# Reshaping a nanobody against a YdeI/OmpD-associated protein

The target is a YdeI/OmpD-associated family protein from Bacteroidota, possibly a single domain of it. The starting nanobody lies across the target's N-terminal tail, a short exposed strand of backbone and a neighbouring helical face, mainly using CDR3 and CDR1. All structures and binding effects here are model predictions, not experimental findings.

Target sequence: MTIKTGENGSWSILDEVEELVIPENLNDDFANSQGSFDYFNGLSKSTKKILLYWVISAKRKVTRRKRNLEIAENASKNLIPKQFR

Starting nanobody: QVQLVESGGGLVQAGGSLRLSCAVSGRTLSGFGGGWFRQAPGKEREFVATISRSGGSTLYADSVKGRFTISRDTAKNMVFLQMNSLKIEDTALYYCAVDRSLGDSPSDNERRFIYWGQGTQVTVSS

Here is the predicted structure of the unmutated complex.
């Protein structure tokens, strides 16, 4: 699916998850956790979507931040967060 | 940690051709999709062309379709823009950018792009 700016007037949070869009703060956490991006990138599409949705569905910024760090830190150990194992 | 270096800009006569190159370096972002955007003096930066992560899908601004071709060399982590039949209106600072989506759908949405180069100037004279 090709996505063009303005085709439906707005992006939804679910459209970002479906396209596997990495939040900027999570990209930063991957950059600070050696090996974490490569592990995350190797996960199935469905597993990536579950984790990305978990992050973006957090209502509070502090919770979202904790979830970003948890994904990146576990990925550096070749794991997904414990609640998804 | 990710760095983008554009090259290949310059002065060219209308109707001429240029090829822009973008070298992408960094430990964890190889394999992202890429894009080219441009900004003329006094204007907002605009979408030119984007290519999916796999290289299998592309998207072009209407103003450049049929004249510009985006491509990539995944082994060298490079993105290219071949610009043919250049017009005075193509004069701009051209930026390379990395798409933060791990999907395979190219996008014209600037907000999807992270890590930008400093740009290479393209000037088309009559």
């Amino acid at each position: 699916m090709t996505i063009k700016t303005g085709e439906n007037g707005s992006w939804s949070i679910l459209d970002e998850v479906e396209e596997l869009v990495i939040p900027e703060n999570l990209n930063d956490d991957f950059a600070n956790s050696q090996g974490s991006f490569d592990y995350f990138n190797g996960l199935s599409k469905s597993t990536k979507k579950i984790l990305l949705y978990w992050v973006i569905s957090a209502k509070r910024k502090v919770t979202r931040r904790k979830r970003n760090l948890e994904i990146a830190e576990n990925a550096s150990k070749n794991l997904i967060p414990k609640q998804f194992r | 940690q990710v760095q983008l270096v554009e090259s290949g800009g310059g002065l060219v006569q209308a109707g001429g051709s240029l090829r822009l190159s973008c070298a992408v370096s960094g430990r964890t972002l190889s394999g992202f999709g890429g894009g080219w955007f441009r900004q003329a003096p006094g204007k907002e930066r605009e979408f030119v062309a984007t290519i999916s992560r796999s290289g299998g899908s592309t998207l072009y601004a209407d103003s450049v379709k049929g004249r510009f071709t985006i491509s990539r060399d995944t082994a060298k982590n490079m993105v290219f823009l071949q610009m043919n039949s250049l017009k005075i209106e193509d004069t701009a600072l051209y930026y390379c950018a990395v798409d933060r989506s791990l999907g395979d759908s190219p996008s014209d949405n600037e907000r999807r792009f992270i890590y930008w180069g400093q740009g290479t100037q393209v000037t088309v004279s009559s």

Numbering is sequential along each chain rather than by an antibody scheme. Each trial makes its swaps in the nanobody and is compared with the baseline, the best design up to that point.

## CDR3 along the target's tail, and the CDR1 edge

The first trial combines R100Y and S107W. R100 packs against target V21 and E24 and hydrogen-bonds to the I22 backbone, while S107 bonds to the target backbone at I3. The pair is predicted to be severely damaging. No reliable pose emerges, perhaps because two bulky rings are hard to fit where CDR3 runs close to the target's main chain.

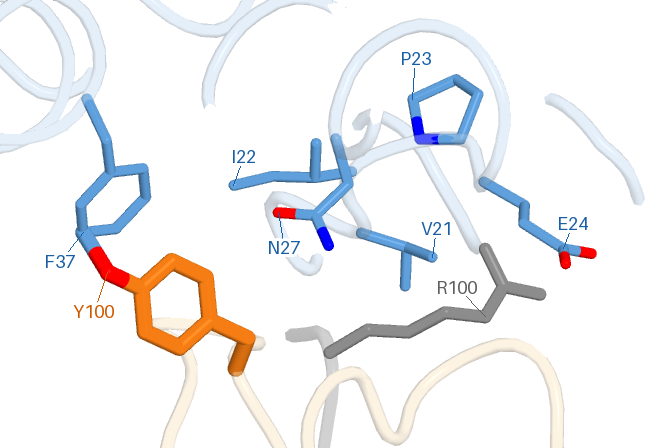
R100Y near target V21, I22 and E24, with the old side chain gray, the new one orange and target residues blue. Dashes in these pictures mark polar contacts in a single prediction; the text follows the consensus of the predictions, so the two can differ.

Trial 2 makes S107N and N109L, where the old residues bond to target I3 and, through the backbone of N109, to T5. Heavy damage is predicted. The complex is too uncertain to show which swap is responsible.

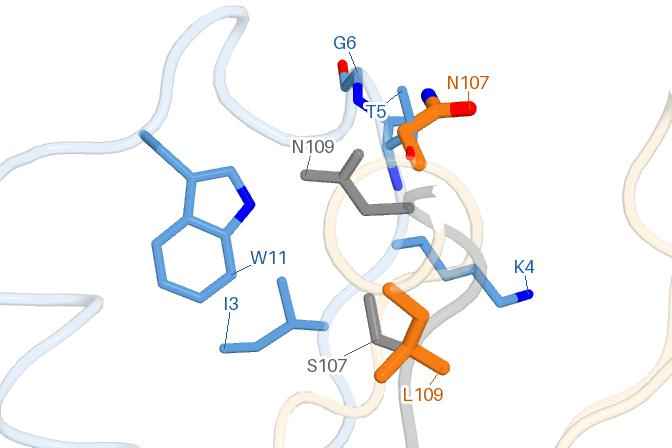
S107N and N109L laid onto the earlier pose, beside target I3, K4, T5 and W11.

In trial 3, S30L and Y115T alter peripheral residues: S30 grazes target F37, and Y115 brushes target N27 and D28. This is predicted to be very damaging. The model cannot place the binder with confidence, which such faint contacts do not explain.

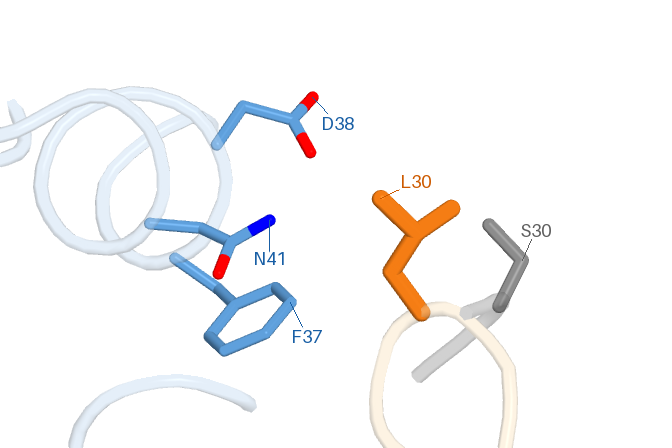
S30L beside target F37, D38 and N41.

Trial 4 pairs T28S with D108S. T28 rests on target F37, and D108 packs on target K4 and hydrogen-bonds to T5. The combination is predicted to be advantageous and becomes the baseline. Neither serine keeps a steady contact, and the pose shifts, releasing the bonds from binder S105 and S107. In exchange, binder R27 bonds to target N27, and R112 forms a salt bridge with target E19. Gripping the tail may be worth less than seating well on the helices.

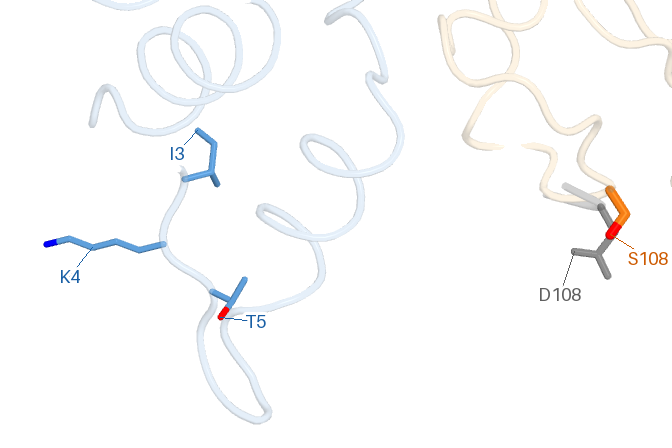
D108S beside target I3, K4 and T5.

## The hydrophobic patch around target F37

Trial 5 introduces L102I and Y115P. L102 pairs its backbone with target L20 and nestles among L20, I22, F37, F40 and K48; Y115 now bonds to target D28. The prediction is strongly damaging. Isoleucine keeps most of leucine's contacts, but proline makes no steady ones, and the shifted pose pulls binder R27 off target N27 and F32 off target F37. Either earlier branching at 102 or a stiffened backbone at 115 could unseat the binder.

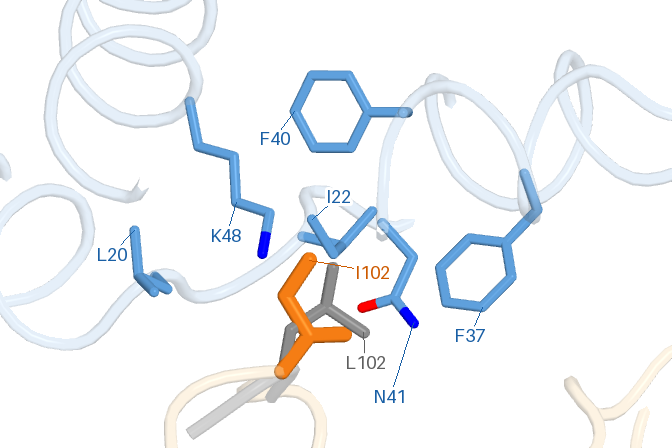
L102I among target L20, I22, F37, F40 and K48.

F32L and L102K, in trial 6, change two residues that both lean on target F37. They are predicted to be badly damaging, and no dependable pose remains. Lysine would bring a charge into a greasy pocket beside target K48, a plausible cause, although the loss of the F32 ring may contribute.

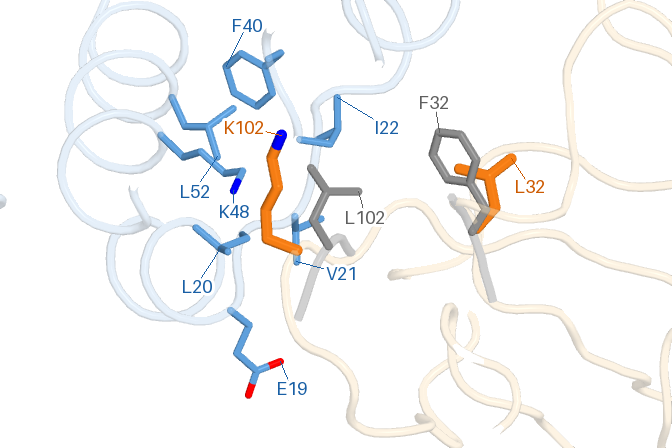
L102K and F32L laid onto the earlier pose, near target L20, I22, F40 and K48.

Trial 7 replaces two CDR1 glycines through G26L and G31K. G26 has no steady partner, and G31 only skims target F37. Severe damage is predicted. With no trustworthy complex to inspect, altered loop shape is only a guess.

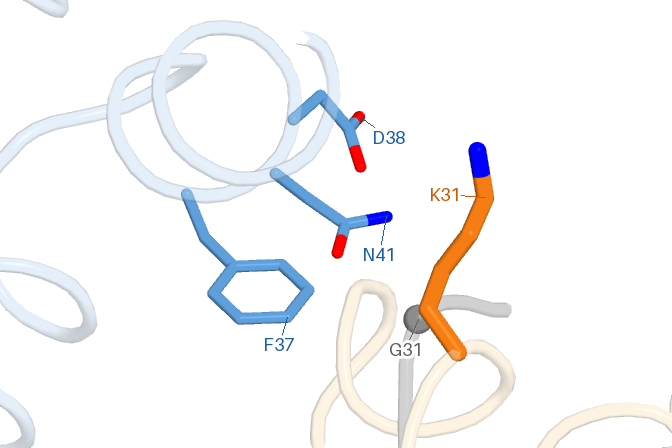
G31K near target F37, D38 and N41.

Trial 8 tries G31D at that same glycine, together with I114G, which removes a side chain resting on target E24. These swaps are predicted to be advantageous and are carried into the baseline. D31 packs on target F37. G114 hardly reaches E24, but its neighbour Y115 now packs against that residue and hydrogen-bonds to it. Backbone bonds from binder R27 and G103 to the target lapse. Glycine may let the end of CDR3 settle closer, though the two swaps cannot be separated.

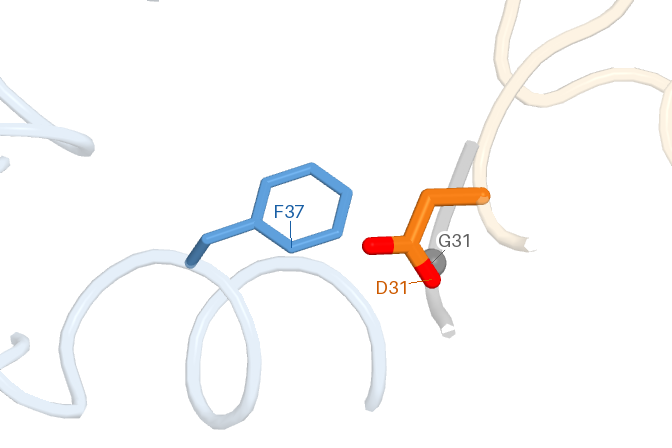
G31D next to target F37.

Trial 9 combines L102V, in the pocket, with R111F, whose arginine lies against target N8 and W11. The predicted effect is damaging. Valine keeps the backbone pairing but no longer reaches target F40 or K48, and F111 retains only W11. Binder R53 also loses target N41, while R100 gains a salt bridge to target E16. Valine is probably too short to fill the pocket.

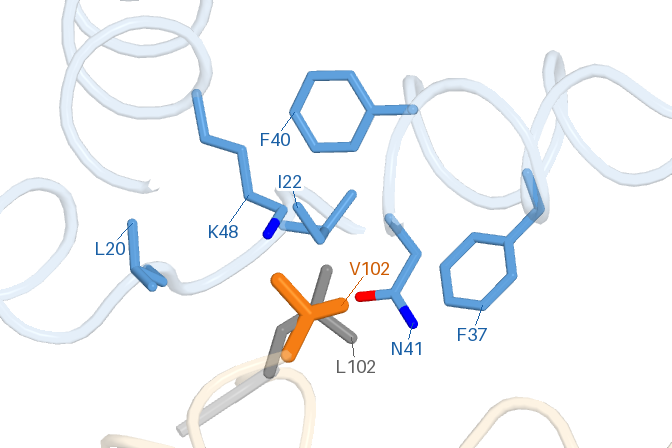
L102V among target L20, I22, F37, F40 and K48.

In trial 10 the swaps are F32Y and R112S. F32 packs on target F37, while R112 bridges to target E19 and covers V21. This pair is predicted to be highly damaging. Y32 keeps F37 and bonds to target N27, but in the shifted pose binder R27 and Y115 lose their bonds to that asparagine. S112 gives up the salt bridge, and a new one from R111 to target E16 apparently fails to compensate.

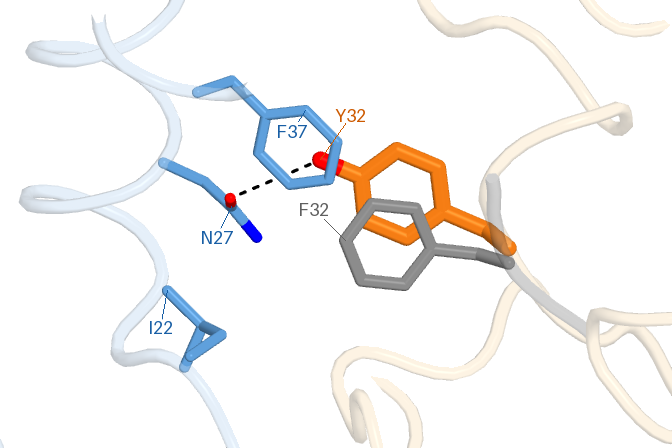
F32Y near target I22, N27 and F37.

## The backbone at target E19 to V21

Trial 11 makes S101M and G103A on either side of L102. S101 bonds to the backbone of target E19, and G103 lightly touches E19 and L20. The predicted damage is large. The binder finds no convincing position, suggesting that this close approach needs a hydroxyl, spare room or both.

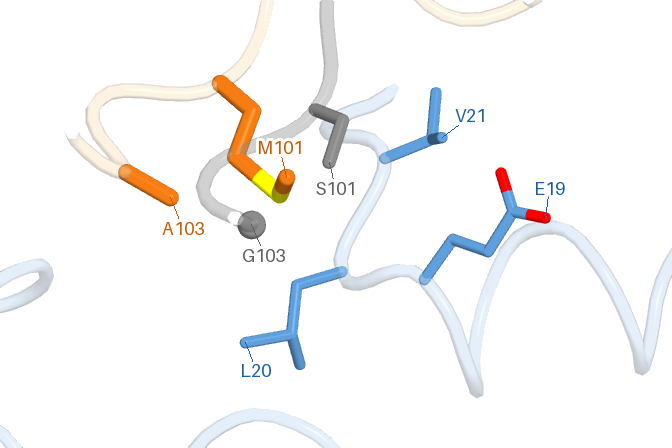
S101M and G103A beside target E19, L20 and V21.

Trial 12 changes the same serine with S101V and adds R53H, replacing the CDR2 arginine that bonds to target N41. Together they are predicted to be very damaging. The pose is again unresolved. Valine cannot supply serine's side-chain hydrogen bond, and histidine may fall short of N41.

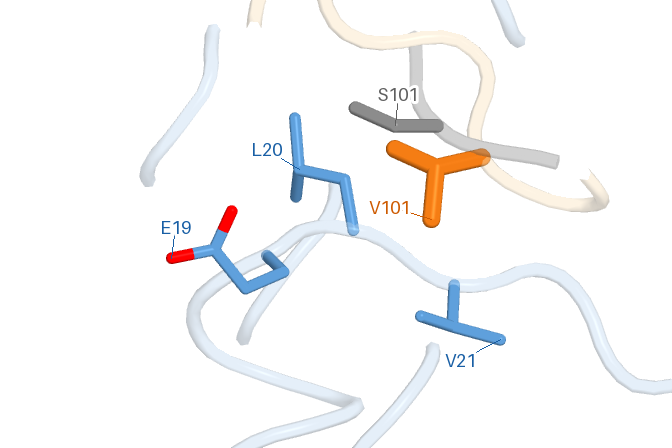
S101V beside target E19, L20 and V21.

S101P comes in trial 13 with G114K, at the glycine skimming target E24. The outcome is predicted to be severely damaging, with no credible pose. Proline removes the hydroxyl and constrains the loop, while lysine restores bulk at 114; either could be responsible.

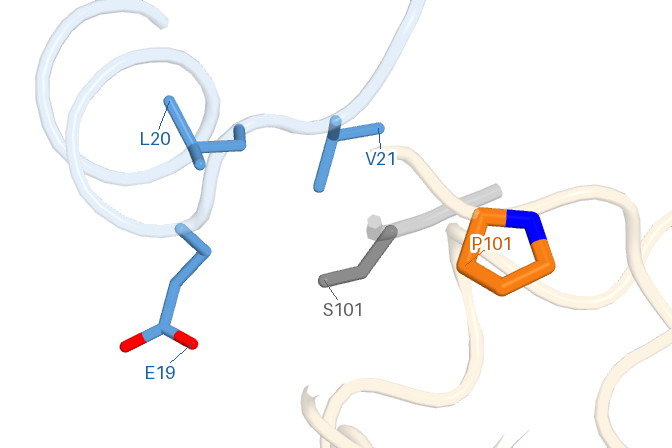
S101P beside target E19, L20 and V21.

## The flanks at target W11 and E24 to D28

Trial 14 installs two tyrosines, R27Y and G114Y. Binder R27 packs on and bonds to target N27, and G114 sits just off target E24. Substantial damage is predicted. Y27 keeps a bond to N27 and Y114 packs on E24, but Y115 loses its backbone bond to E24, and binder N109 and R111 leave target W11. Despite a few gains elsewhere, bulk at 114 seems to displace more useful contacts.

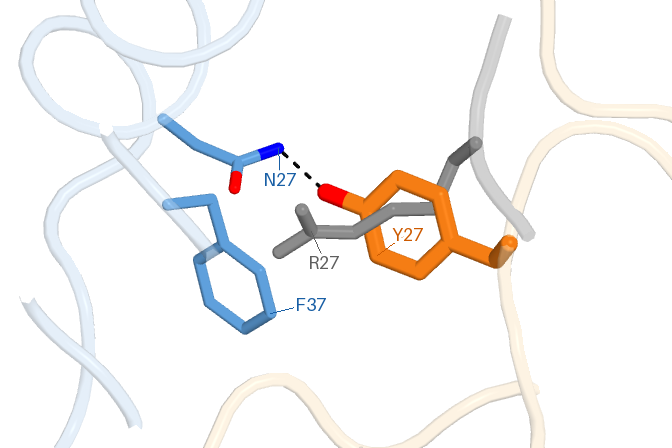
R27Y near target N27 and F37.

Trial 15 pairs R53N with N109H, at residues touching target N41 and W11 respectively. This is predicted to be damaging. Neither replacement holds a steady contact. Binder D31 picks up N41, but R111 leaves W11, the R112 salt bridge breaks, and Y115 loses its backbone bond to target E24. The cost probably reflects this wider loosening of CDR3.

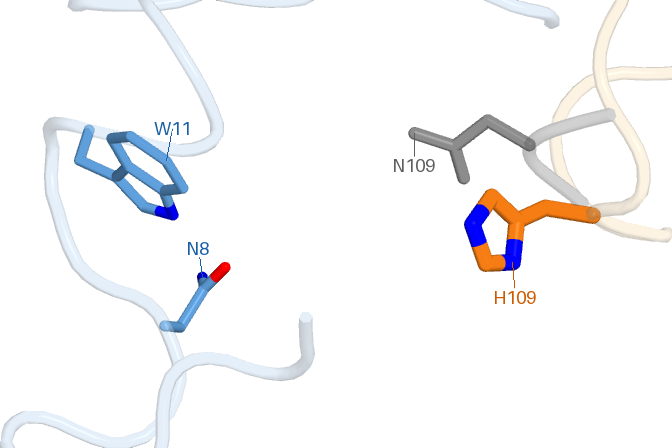
N109H near target N8 and W11.

With R111Y and R112F, trial 16 replaces the arginines that contact target N8 and W11, and E19 and V21. The swaps are predicted to be heavily damaging. No reliable complex forms, and removing two positive charges beside an acidic stretch is a likely reason.

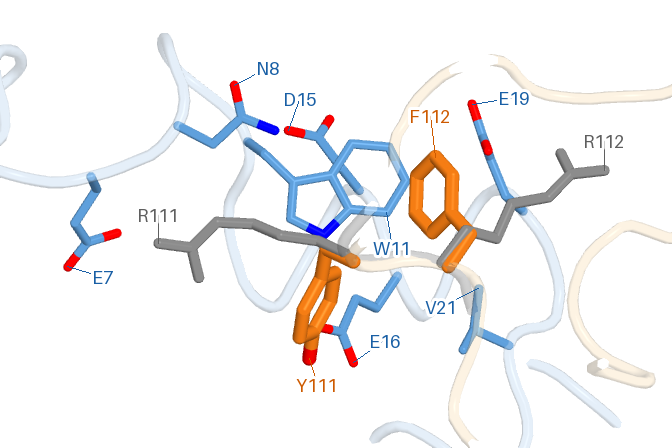
R111Y and R112F laid onto the earlier pose, near target N8, W11, E16, E19 and V21.

Trial 17 tests D31L and R100L. D31 rests on target F37, and R100 spans target V21 to E24. The pair is predicted to be tolerated, with essentially no change, so the baseline stays. L31 still packs on F37, L100 keeps the backbone pairing with target I22 and the packing on E24, and binder R27 adds contacts. Neither original charge appears essential.

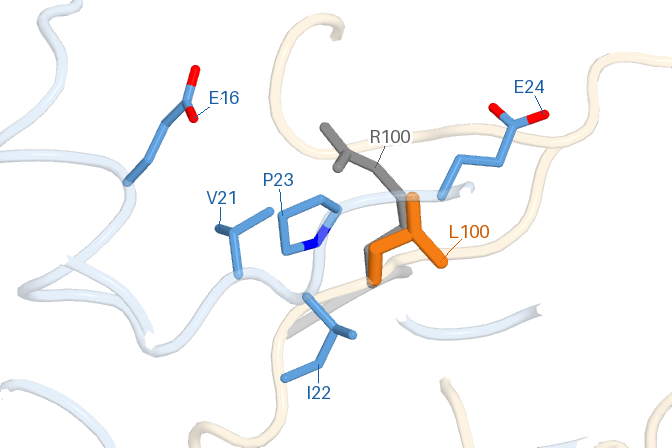
R100L near target V21, I22 and E24.

Trial 18 combines R111M and Y115F. R111 packs on target N8 and W11, while Y115 engages target E24 and bonds to N27 and D28. Here the prediction is strongly damaging. M111 has no steady partner, and F115 merely packs on N27. The tyrosine hydroxyl probably helps secure this edge, though the lost arginine confounds that reading.

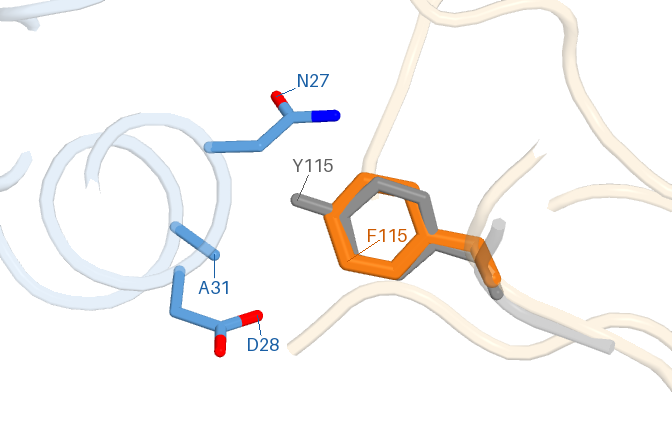
Y115F near target N27, D28 and A31, with the old binder laid onto the new pose.

Trial 19 makes S101R and Y115R, replacing the serine bonded to target E19 and the tyrosine spanning target E24, N27 and D28. Serious damage is predicted, and the pose is uncertain. Nearby acids evidently do not suffice to make arginine fit at both positions.

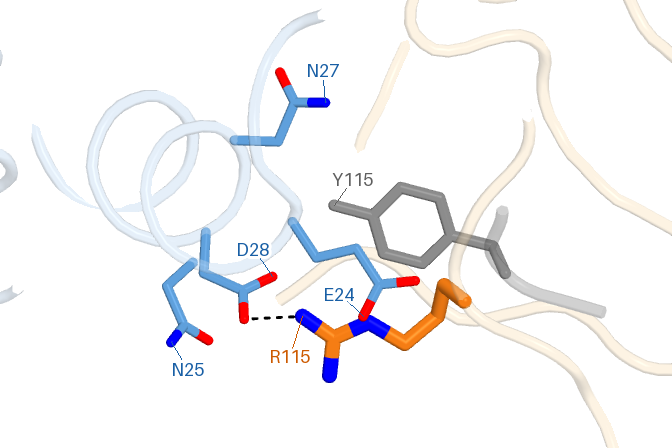
Y115R near target E24, N27 and D28.

## The complete interface

The best design is the baseline from trial 8, carrying T28S, G31D, D108S and I114G. It is predicted to be far better than the start, with a confidently modelled interface.

Final nanobody: QVQLVESGGGLVQAGGSLRLSCAVSGRSLSDFGGGWFRQAPGKEREFVATISRSGGSTLYADSVKGRFTISRDTAKNMVFLQMNSLKIEDTALYYCAVDRSLGDSPSSNERRFGYWGQGTQVTVSS

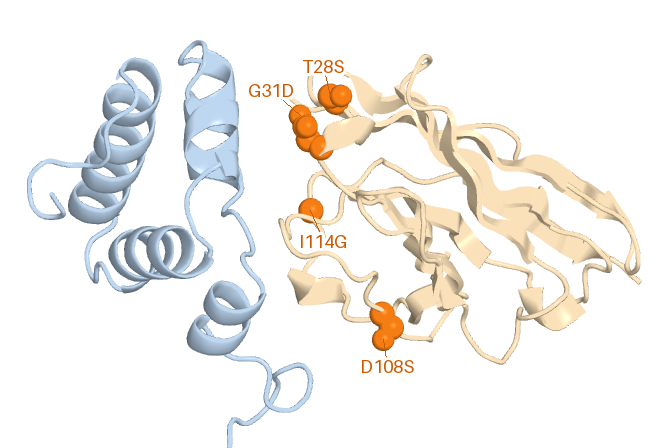
The final complex, with the target pale blue, the binder pale orange and side chains that differ from the start as orange spheres.

The predictions favor a CDR3 that pairs its backbone with target L20 and I22 through binder positions 102 and 100, with serine at 101 and leucine at 102 reaching target I22, F37, F40 and K48. Binder F32 and a side chain at 31, either aspartate or leucine, cover target F37. Around this core, they favor arginines at 27, 53, 111 and 112, facing target N27, N41, W11 and E19 respectively, and N109 beside W11. Glycine at 114 appears to leave room for Y115 to engage target E24, N27 and D28. Bonds to the extreme N-terminus seem dispensable.

Because every trial changes two residues, the individual preferences remain inferences. The predictions argue against shortening or charging L102, replacing S101, adding bulk at 114, and giving up either the R112 salt bridge or the Y115 hydroxyl.